# Editing an antibody against wheat ubiquitinyl hydrolase 1

The starting design is an antibody Fv modelled against ubiquitinyl hydrolase 1 from Triticum. Its heavy chain (HC) lies across a target helix and the neighbouring loops, while its light chain (LC) meets a loop near the target's N terminus.

Target sequence: MFIIFLQINLQQGIHNTNEINKKFEHKNRLDKKDLVMLPVLDCDNVNNREGGRHYWVFNINLRDGRFEVLDSNRKLEDVDLMDTASTIVGAVCQLWRKHYPKQSIEHFQIIDIDVPKQISK

Starting design: VH: QVQLVQSGAEVKKPGASVKVSCKASGYFFTIGAIHWVRQAPGQGLEWMGRIILIFNHAKYAPRLQDRVTMTRDTSTSTVYMELSSLRSEDTAVYYCARQFVTTIDYWGQGTTVTVSS VL: DVVMTQSPLSLPVTLGQPASISCKSSQSLDYSEDYNLLNWFQQRPGQSPRRLIYEASNRASGVPDRFSGSGSGTDFTLKISRVEAEDVGVYYCMQNLKKPYTFGQGTRLEIK

Here is the predicted structure of the unmutated complex.
């Protein structure tokens, strides 16, 4: 099983920077991986990362043909998680269309994956 | 090319309902959201709500929450906005607009709804 | 919600002269030092809105270069270097940093 982490910030929808494009370039062969994992830092403003931090994971599961959300605190009934996940799906699909046009992922469904809930306070 | 084509103009009496359609083409329908925005004669834009298409989930402006419903039909790539208990102040042009990632980039042609006795 | 405030609300301009429209947000729209999540839309009489500027200063495809956007943080400006008759309409700013996205109240540009 071939897994890669991409340390990039797509949660605000910015996806056309040189840094992000370098991560998706065809020479990196993301299309040949089983799982592409995107760590997400949930905050109100990328420039102010000190307030309201929450870490979760968005997966492009190429093996199973789906997007996956792994959040220890929320499920996809949460409206803010829905909004952020939808933004990431759009950005990922646009990057994939640009760099891997022969292998569309735009038909993928999205699910949440059960993870242990962290006991709050 | 991305297009949003809306249903035709409607004339309604107070107390009735109106259902406006917005058919999307030129992209995968489930990506992003559709916003509904209305504009009364001579006025600015009023946000009514949006539906996140992959989740089939709508959020409405609080002022309209009790009267507005947004739905989708993926088989026809169409979004619907229904506004009930119509009043004369609901007379407006109703627009659908596509949100792709973060940006509203394409607008429908608008649907005029006239509410008169 | 983020409040967007435009000025002026009415802007009479002589053909061929410059025009300038201000938009202020109640919160900073900085995503990063180079990216500000502010958009400008134009609505010509009888038409639906169209996108002019995204990310504060980037012209959308097909928009003439007499249109320019600038600003950062909470203060943004749309400029038209030489107003033409086809520029008549209402101009709206919109922020897309925080959901729900919100619009300014509009600036009506008219030929004097």
């Amino acid at each position: 099983m071939f897994i890669i982490f991409l340390q990039i910030n797509l949660q605000q929808g910015i996806h056309n920077t040189n840094e992000i494009n370098k991560k998706f370039e065809h020479k990196n062969r993301l299309d040949k991986k089983d799982l592409v994992m995107l760590p997400v830092l949930d905050c109100d403003n990328v420039n102010n990362r000190e307030g309201g931090r929450h870490y979760w994971v968005f997966n492009i599961n190429l093996r199973d043909g789906r997007f996956e959300v792994l959040d220890s605190n929320r499920k996809l009934e949460d409206v803010d998680l829905m909004d952020t996940a939808s933004t990431i799906v759009g950005a990922v699909c646009q990057l994939w269309r640009k760099h891997y046009p022969k292998q569309s992922i735009e038909h993928f469904q999205i699910i949440d994956i059960d993870v242990p809930k962290q006991i709050s306070k | 090319q991305v297009q949003l084509v809306q249903s035709g103009a409607e004339v309604k009496k107070p107390g009735a309902s109106v259902k406006v359609s917005c058919k999307a083409s030129g992209y995968f329908f489930t990506i992003g959201a559709i916003h509904w925005v209305r504009q009364a004669p001579g006025q600015g834009l009023e946000w009514m709500g949006r539906i996140i298409l992959i989740f089939n989930h709508a959020k409405y402006a609080p002022r309209l929450q009790d009267r507005v419903t947004m739905t989708r039909d993926t088989s026809t790539s169409t979004v619907y906005m229904e506004l009930s208990s119509l009043r004369s102040e609901d007379t407006a042009v109703y627009y659908c607009a596509r949100q792709f990632v973060t940006t509203i980039d394409y607008w429908g042609q608008g649907t005029t709804v006239t509410v008169s006795s | 919600d983020v409040v967007m405030t435009q000025s002026p609300l009415s802007l009479p301009v002589t053909l061929g002269q410059p025009a300038s429209i201000s938009c202020k947000s109640s919160q900073s729209l900085d995503y990063s030092e180079d990216y500000n999540l502010l958009n400008w839309f134009q609505q010509r009489p009888g038409q639906s809105p169209r996108r002019l500027i995204y990310e504060a200063s980037n012209r959308a495809s097909g928009v003439p270069d007499r249109f320019s956007g600038s600003g950062s943080g909470t203060d943004f400006t749309l400029k038209i270097s030489r107003v033409e008759a086809e520029d008549v309409g209402v101009y709206y700013c919109m922020q897309n940093l925080k959901k729900p996205y919100t619009f300014g109240q509009g600036t009506r540009l008219e030929i004097k």

Numbering is sequential along each chain. CDR-H2 covers the helix around target Met82 and Asp83, CDR-H3 meets it further along at Gly90 and Gln94, and CDR-H1 reaches target Cys93 and Glu106. CDR-L1 rests on target Gln12 and Ile14. All structures and outcomes here are computed predictions, not measurements.

## Trial 1: HC arginine 50 to leucine, LC tyrosine 31 to phenylalanine

HC Arg50 forms a salt bridge with target Asp83, and LC Tyr31 rests against target Gln12. The predicted verdict on this pair is greatly reduced binding, so the starting design stays. The variant cannot be placed reliably. Losing the salt bridge is a plausible cause, although neither edit is tested alone.

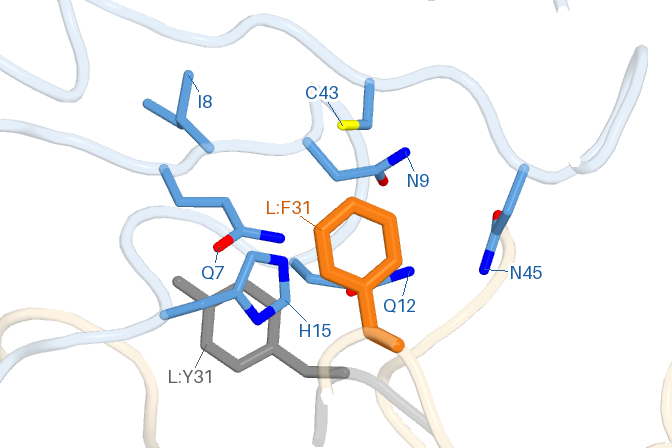
LC tyrosine 31 (gray) to phenylalanine (orange), with target residues including Gln12 and His15 in blue. Dashes in these pictures mark polar contacts in a single prediction; some don't hold up in repeat predictions, and the text doesn't count them.

## Trial 2: HC isoleucine 31 to threonine, HC histidine 57 to asparagine

HC Ile31 touches target Cys93 and Glu106, and HC His57 lies against target Met82. There is reason to expect that these edits weaken binding, and both are dropped. No dependable pose emerges. Smaller, polar side chains may cover the cysteine and methionine poorly, but the two effects cannot be separated.

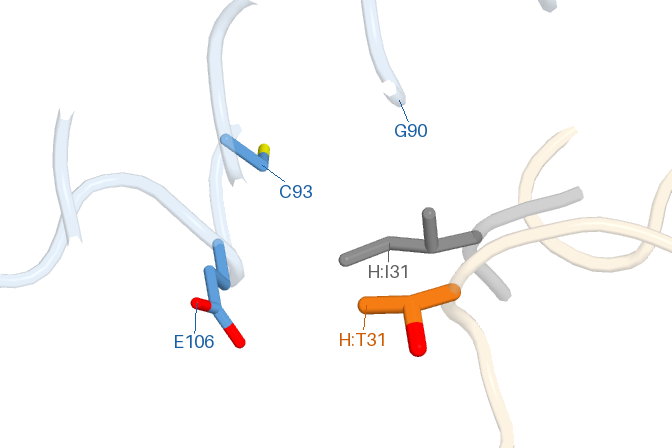
HC isoleucine 31 to threonine, overlaid on the earlier pose beside target Cys93 and Glu106.

## Trial 3: HC phenylalanine 100 to leucine

HC Phe100, in CDR-H3, leans on target Gln94. The leucine variant is predicted to bind worse than the starting design and is set aside. Its placement is uncertain, so contacts cannot explain the cost of removing the ring here.

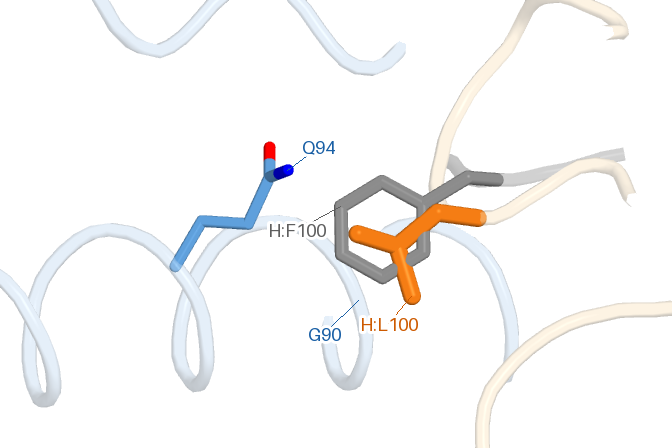
HC phenylalanine 100 to leucine, with target Gly90 and Gln94.

## Trial 4: HC phenylalanine 28 to histidine, LC tyrosine 35 to valine

HC Phe28 meets target Glu106, and LC Tyr35 covers target Ile14. The model flags this pair as probably much looser than the best design so far, and neither edit is kept. With no trustworthy pose, one can only infer that at least one large ring supplies useful packing.

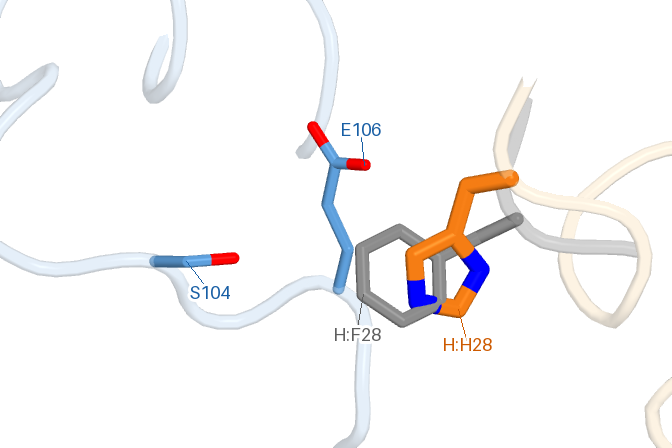
HC phenylalanine 28 to histidine, overlaid on the earlier pose beside target Ser104 and Glu106.

## Trial 5: LC serine 32 to phenylalanine

LC Ser32 makes no consistent contact with the target. Phenylalanine leaves the antibody a far weaker predicted binder, so serine stays. The new contacts are unresolved, but a bulky ring might crowd the interface or distort CDR-L1.

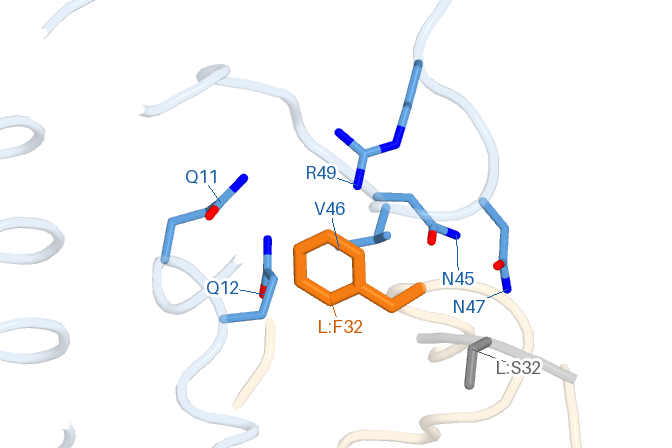
LC serine 32 to phenylalanine, overlaid on the earlier pose near target Gln12, Asn45 and Val46.

## Trial 6: HC arginine 50 to leucine, LC tyrosine 31 to histidine

HC Arg50 pairs with target Asp83, while LC Tyr31 touches target Gln12. Introduced together, the edits severely compromise predicted affinity and are discarded. Again the pose is uncertain. Both variants carrying HC Leu50 fare badly, which casts suspicion on the lost charge, though both also lose LC Tyr31.

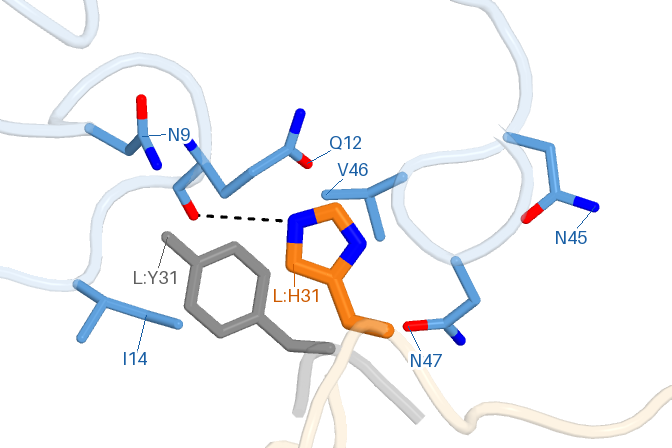
LC tyrosine 31 to histidine, with target Gln12, Ile14 and Asn45.

## Trial 7: HC isoleucine 31 to valine

This edit trims one carbon from HC Ile31, which contacts target Cys93 and Glu106. The computed verdict is sharply reduced binding, and isoleucine remains. No reliable structure shows why. Valine and the earlier threonine are both shorter than isoleucine, suggesting that reach matters here.

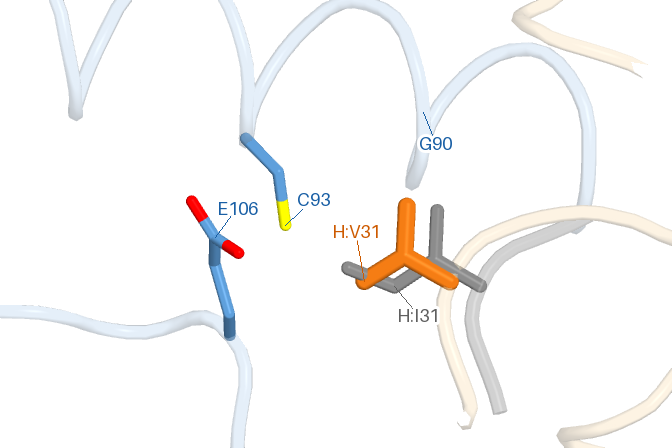
HC isoleucine 31 to valine, with target Gly90, Cys93 and Glu106.

## Trial 8: HC phenylalanine 28 to tyrosine, LC tyrosine 31 to leucine

HC Phe28 sits against target Glu106, and LC Tyr31 against target Gln12. There is reason to expect that this pair strengthens binding, and both edits enter the best design so far. Each new residue keeps its predecessor's partner. The added hydroxyl may suit the polar surroundings of the glutamate, or leucine may fit the target loop more easily, but neither edit can be credited alone.

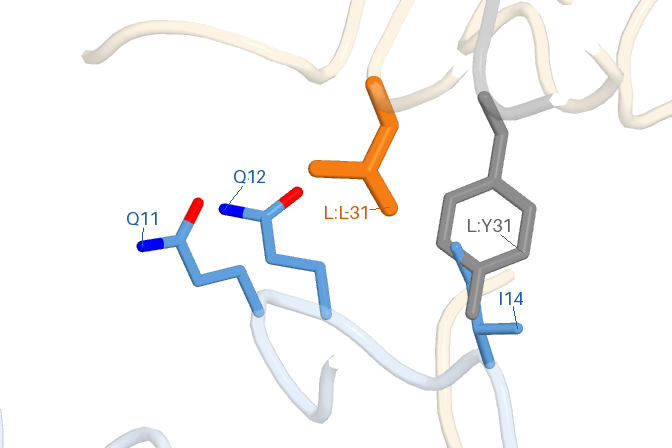
LC tyrosine 31 to leucine, with the old binder overlaid on the new pose near target Gln12 and Ile14.

## Trial 9: HC phenylalanine 55 to leucine

HC Phe55 nestles among target Leu76, Met82, Ala85, Ser86 and Ile110, a largely hydrophobic patch. The leucine variant is modelled to bind far worse than the best design so far and is dropped. It has no well-defined pose. Leucine is nonpolar too, but probably fills too little of the space.

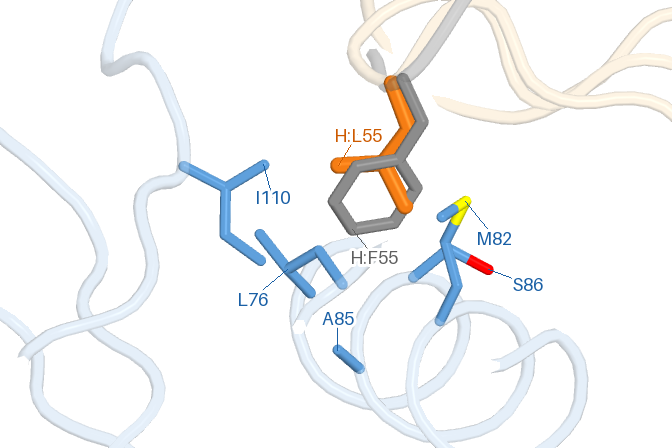
HC phenylalanine 55 to leucine, with target Leu76, Met82 and Ile110.

## Trial 10: HC phenylalanine 55 to asparagine

Here an amide replaces the HC Phe55 ring on that same patch. The prediction flags asparagine as probably much looser, so phenylalanine stays. Its contacts cannot be assigned, but a small polar group would likely lose packing and shed water without gaining enough hydrogen bonds in return.

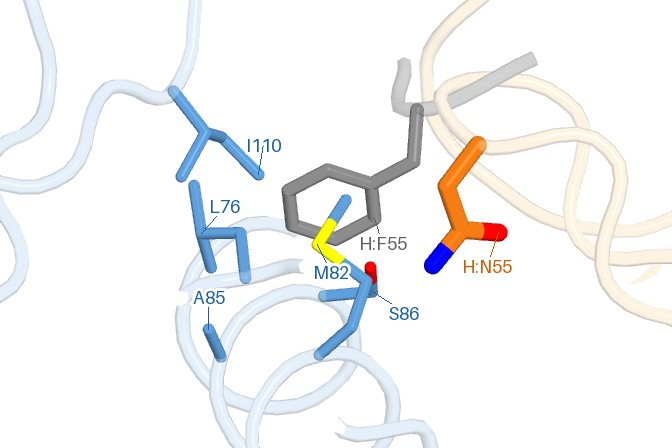
HC phenylalanine 55 to asparagine, with target Met82, Ala85 and Ile110.

## Trial 11: HC phenylalanine 100 to leucine

HC Phe100 still touches target Gln94, now in a design carrying HC Tyr28 and LC Leu31. Leucine leaves this antibody a stronger predicted binder and is carried forward. HC Leu100 keeps the contact, and neighbouring HC Val101 gains one with target Ala91, perhaps because CDR-H3 settles closer to the helix. The same edit was unfavourable in trial 3, so its effect appears to depend on the surrounding sequence.

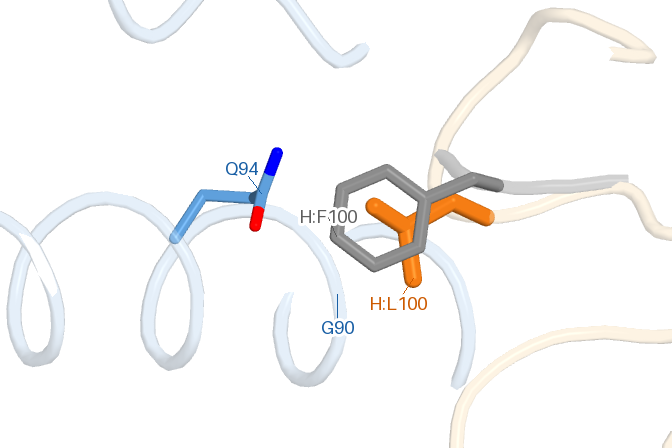
HC phenylalanine 100 to leucine, beside target Gly90 and Gln94.

## Trial 12: LC leucine 31 to serine

LC Leu31 now contacts both Gln12 and Ile14 of the target. Introducing serine gives a much lower predicted affinity, and leucine is retained. Serine only grazes target Gln12, and the antibody shifts. LC Tyr35 picks up target His15 and LC Leu37 picks up target Gln12, while HC Val101 loses target Gly13 and His15. Leucine's bulk may help position both chains against this loop.

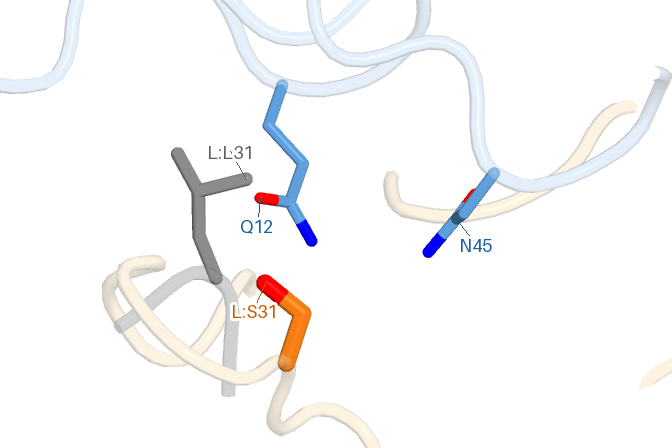
LC leucine 31 to serine, with the old binder overlaid on the new pose near target Gln12 and Asn45.

## Trial 13: HC threonine 102 to lysine

HC Thr102 only brushes target Gln12 and Gly13. The predicted verdict on lysine is improved binding, and it joins the best design so far. HC Lys102 lightly touches target Gln12 and Thr87, while LC Leu31 loses contact with target Ile14. These contacts do not explain the gain.

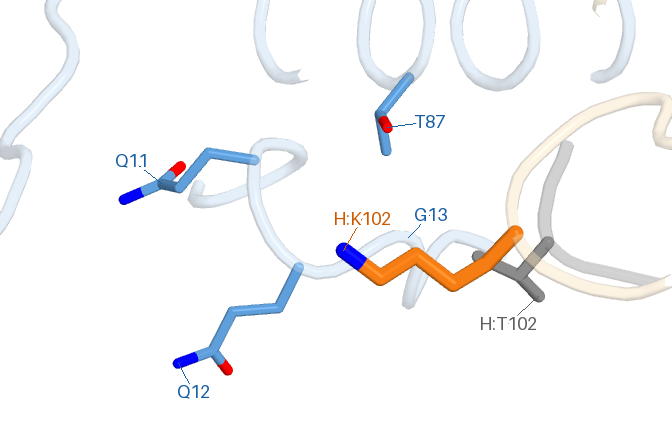
HC threonine 102 to lysine, with target Gln12, Gly13 and Thr87.

## Trial 14: HC phenylalanine 55 to methionine

HC Phe55 currently lies against target Leu76, Met82, Ala85 and Ile110. Methionine is expected to weaken binding and is not adopted. It keeps those partners and adds target Ser86. HC Ile54 gains target Phe67 and HC Val101 gains target Thr87, while HC His57 loses target Val79. Despite the added contacts, a flexible chain probably fills this patch less snugly than a broad, rigid ring, which leucine and asparagine also lack.

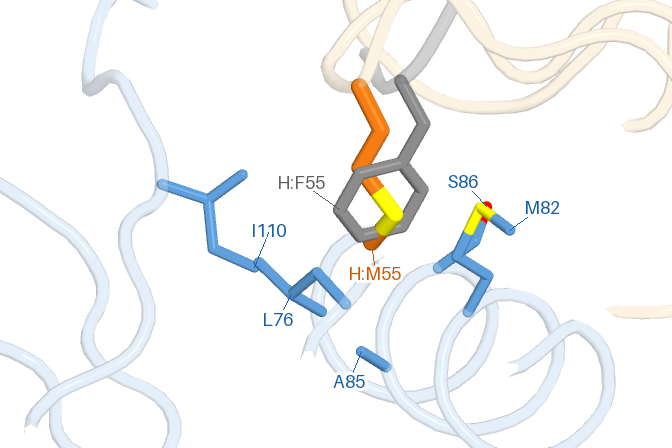
HC phenylalanine 55 to methionine, with target Leu76, Met82, Ser86 and Ile110.

## Trial 15: LC aspartate 34 to glycine

LC Asp34 has no persistent partner on the target. For the glycine variant, the interface is predicted to bind worse, so aspartate stays. Glycine makes no lasting contact either. The effect may be indirect, with added flexibility unsettling CDR-L1.

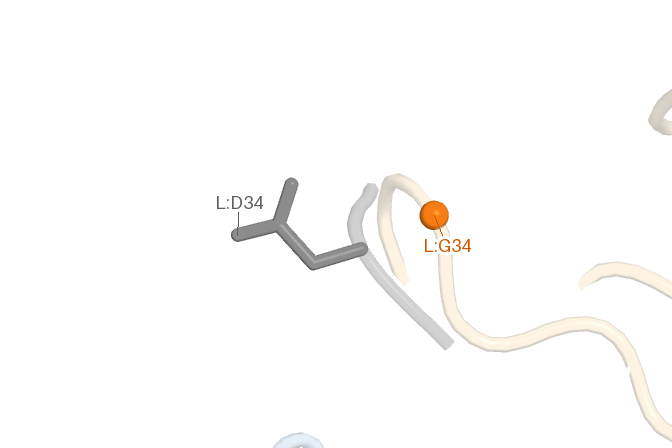
LC aspartate 34 to glycine, with no target residue close enough to be drawn.

## The resulting design

The best design overall comes from trial 13. It carries HC phenylalanine 28 to tyrosine, HC phenylalanine 100 to leucine, HC threonine 102 to lysine and LC tyrosine 31 to leucine. It is predicted to bind far better than the start, and its interface is modelled with confidence.

Final design: VH: QVQLVQSGAEVKKPGASVKVSCKASGYYFTIGAIHWVRQAPGQGLEWMGRIILIFNHAKYAPRLQDRVTMTRDTSTSTVYMELSSLRSEDTAVYYCARQLVKTIDYWGQGTTVTVSS VL: DVVMTQSPLSLPVTLGQPASISCKSSQSLDLSEDYNLLNWFQQRPGQSPRRLIYEASNRASGVPDRFSGSGSGTDFTLKISRVEAEDVGVYYCMQNLKKPYTFGQGTRLEIK

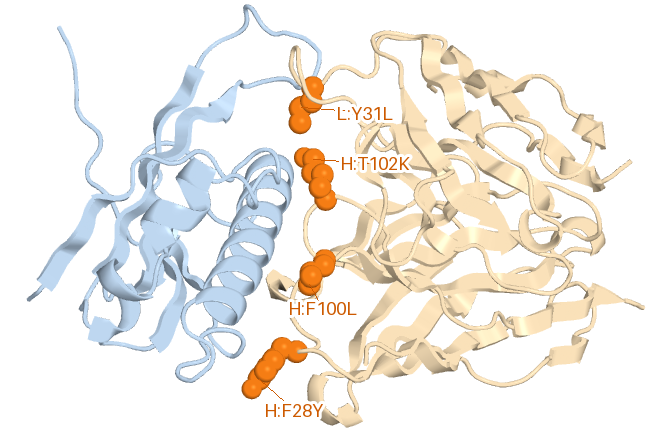
The final complex, with the target pale blue, the binder pale orange and side chains that differ from the start as orange spheres.

## What this target wants from a binder

The predictions favor hydrophobic coverage of the target helix and its flank. The clearest preference is for phenylalanine at HC 55, against target Leu76, Met82, Ala85 and Ile110, with HC Ile52, Ile54 and His57 packing alongside. Nearby, target Asp83 forms salt bridges with HC Arg50 and LC Lys99 in the final model, which argues for keeping both positive charges.

Further along, the favored combination places HC Ile31 on target Cys93, HC Tyr28 on target Glu106 and His107, and HC Val101 between the helix and the N-terminal loop. LC Leu31 and Tyr35 hold that loop at target Gln12 and Ile14. Lysine is preferred to threonine at HC 102, while leucine at HC 100 is favored only once HC Tyr28 and LC Leu31 are present.

The predictions disfavor removing the ring at HC 55, shortening HC Ile31 or LC Leu31, and placing phenylalanine at LC 32 or glycine at LC 34, even though the original residues at those last two positions make no regular contact with the target.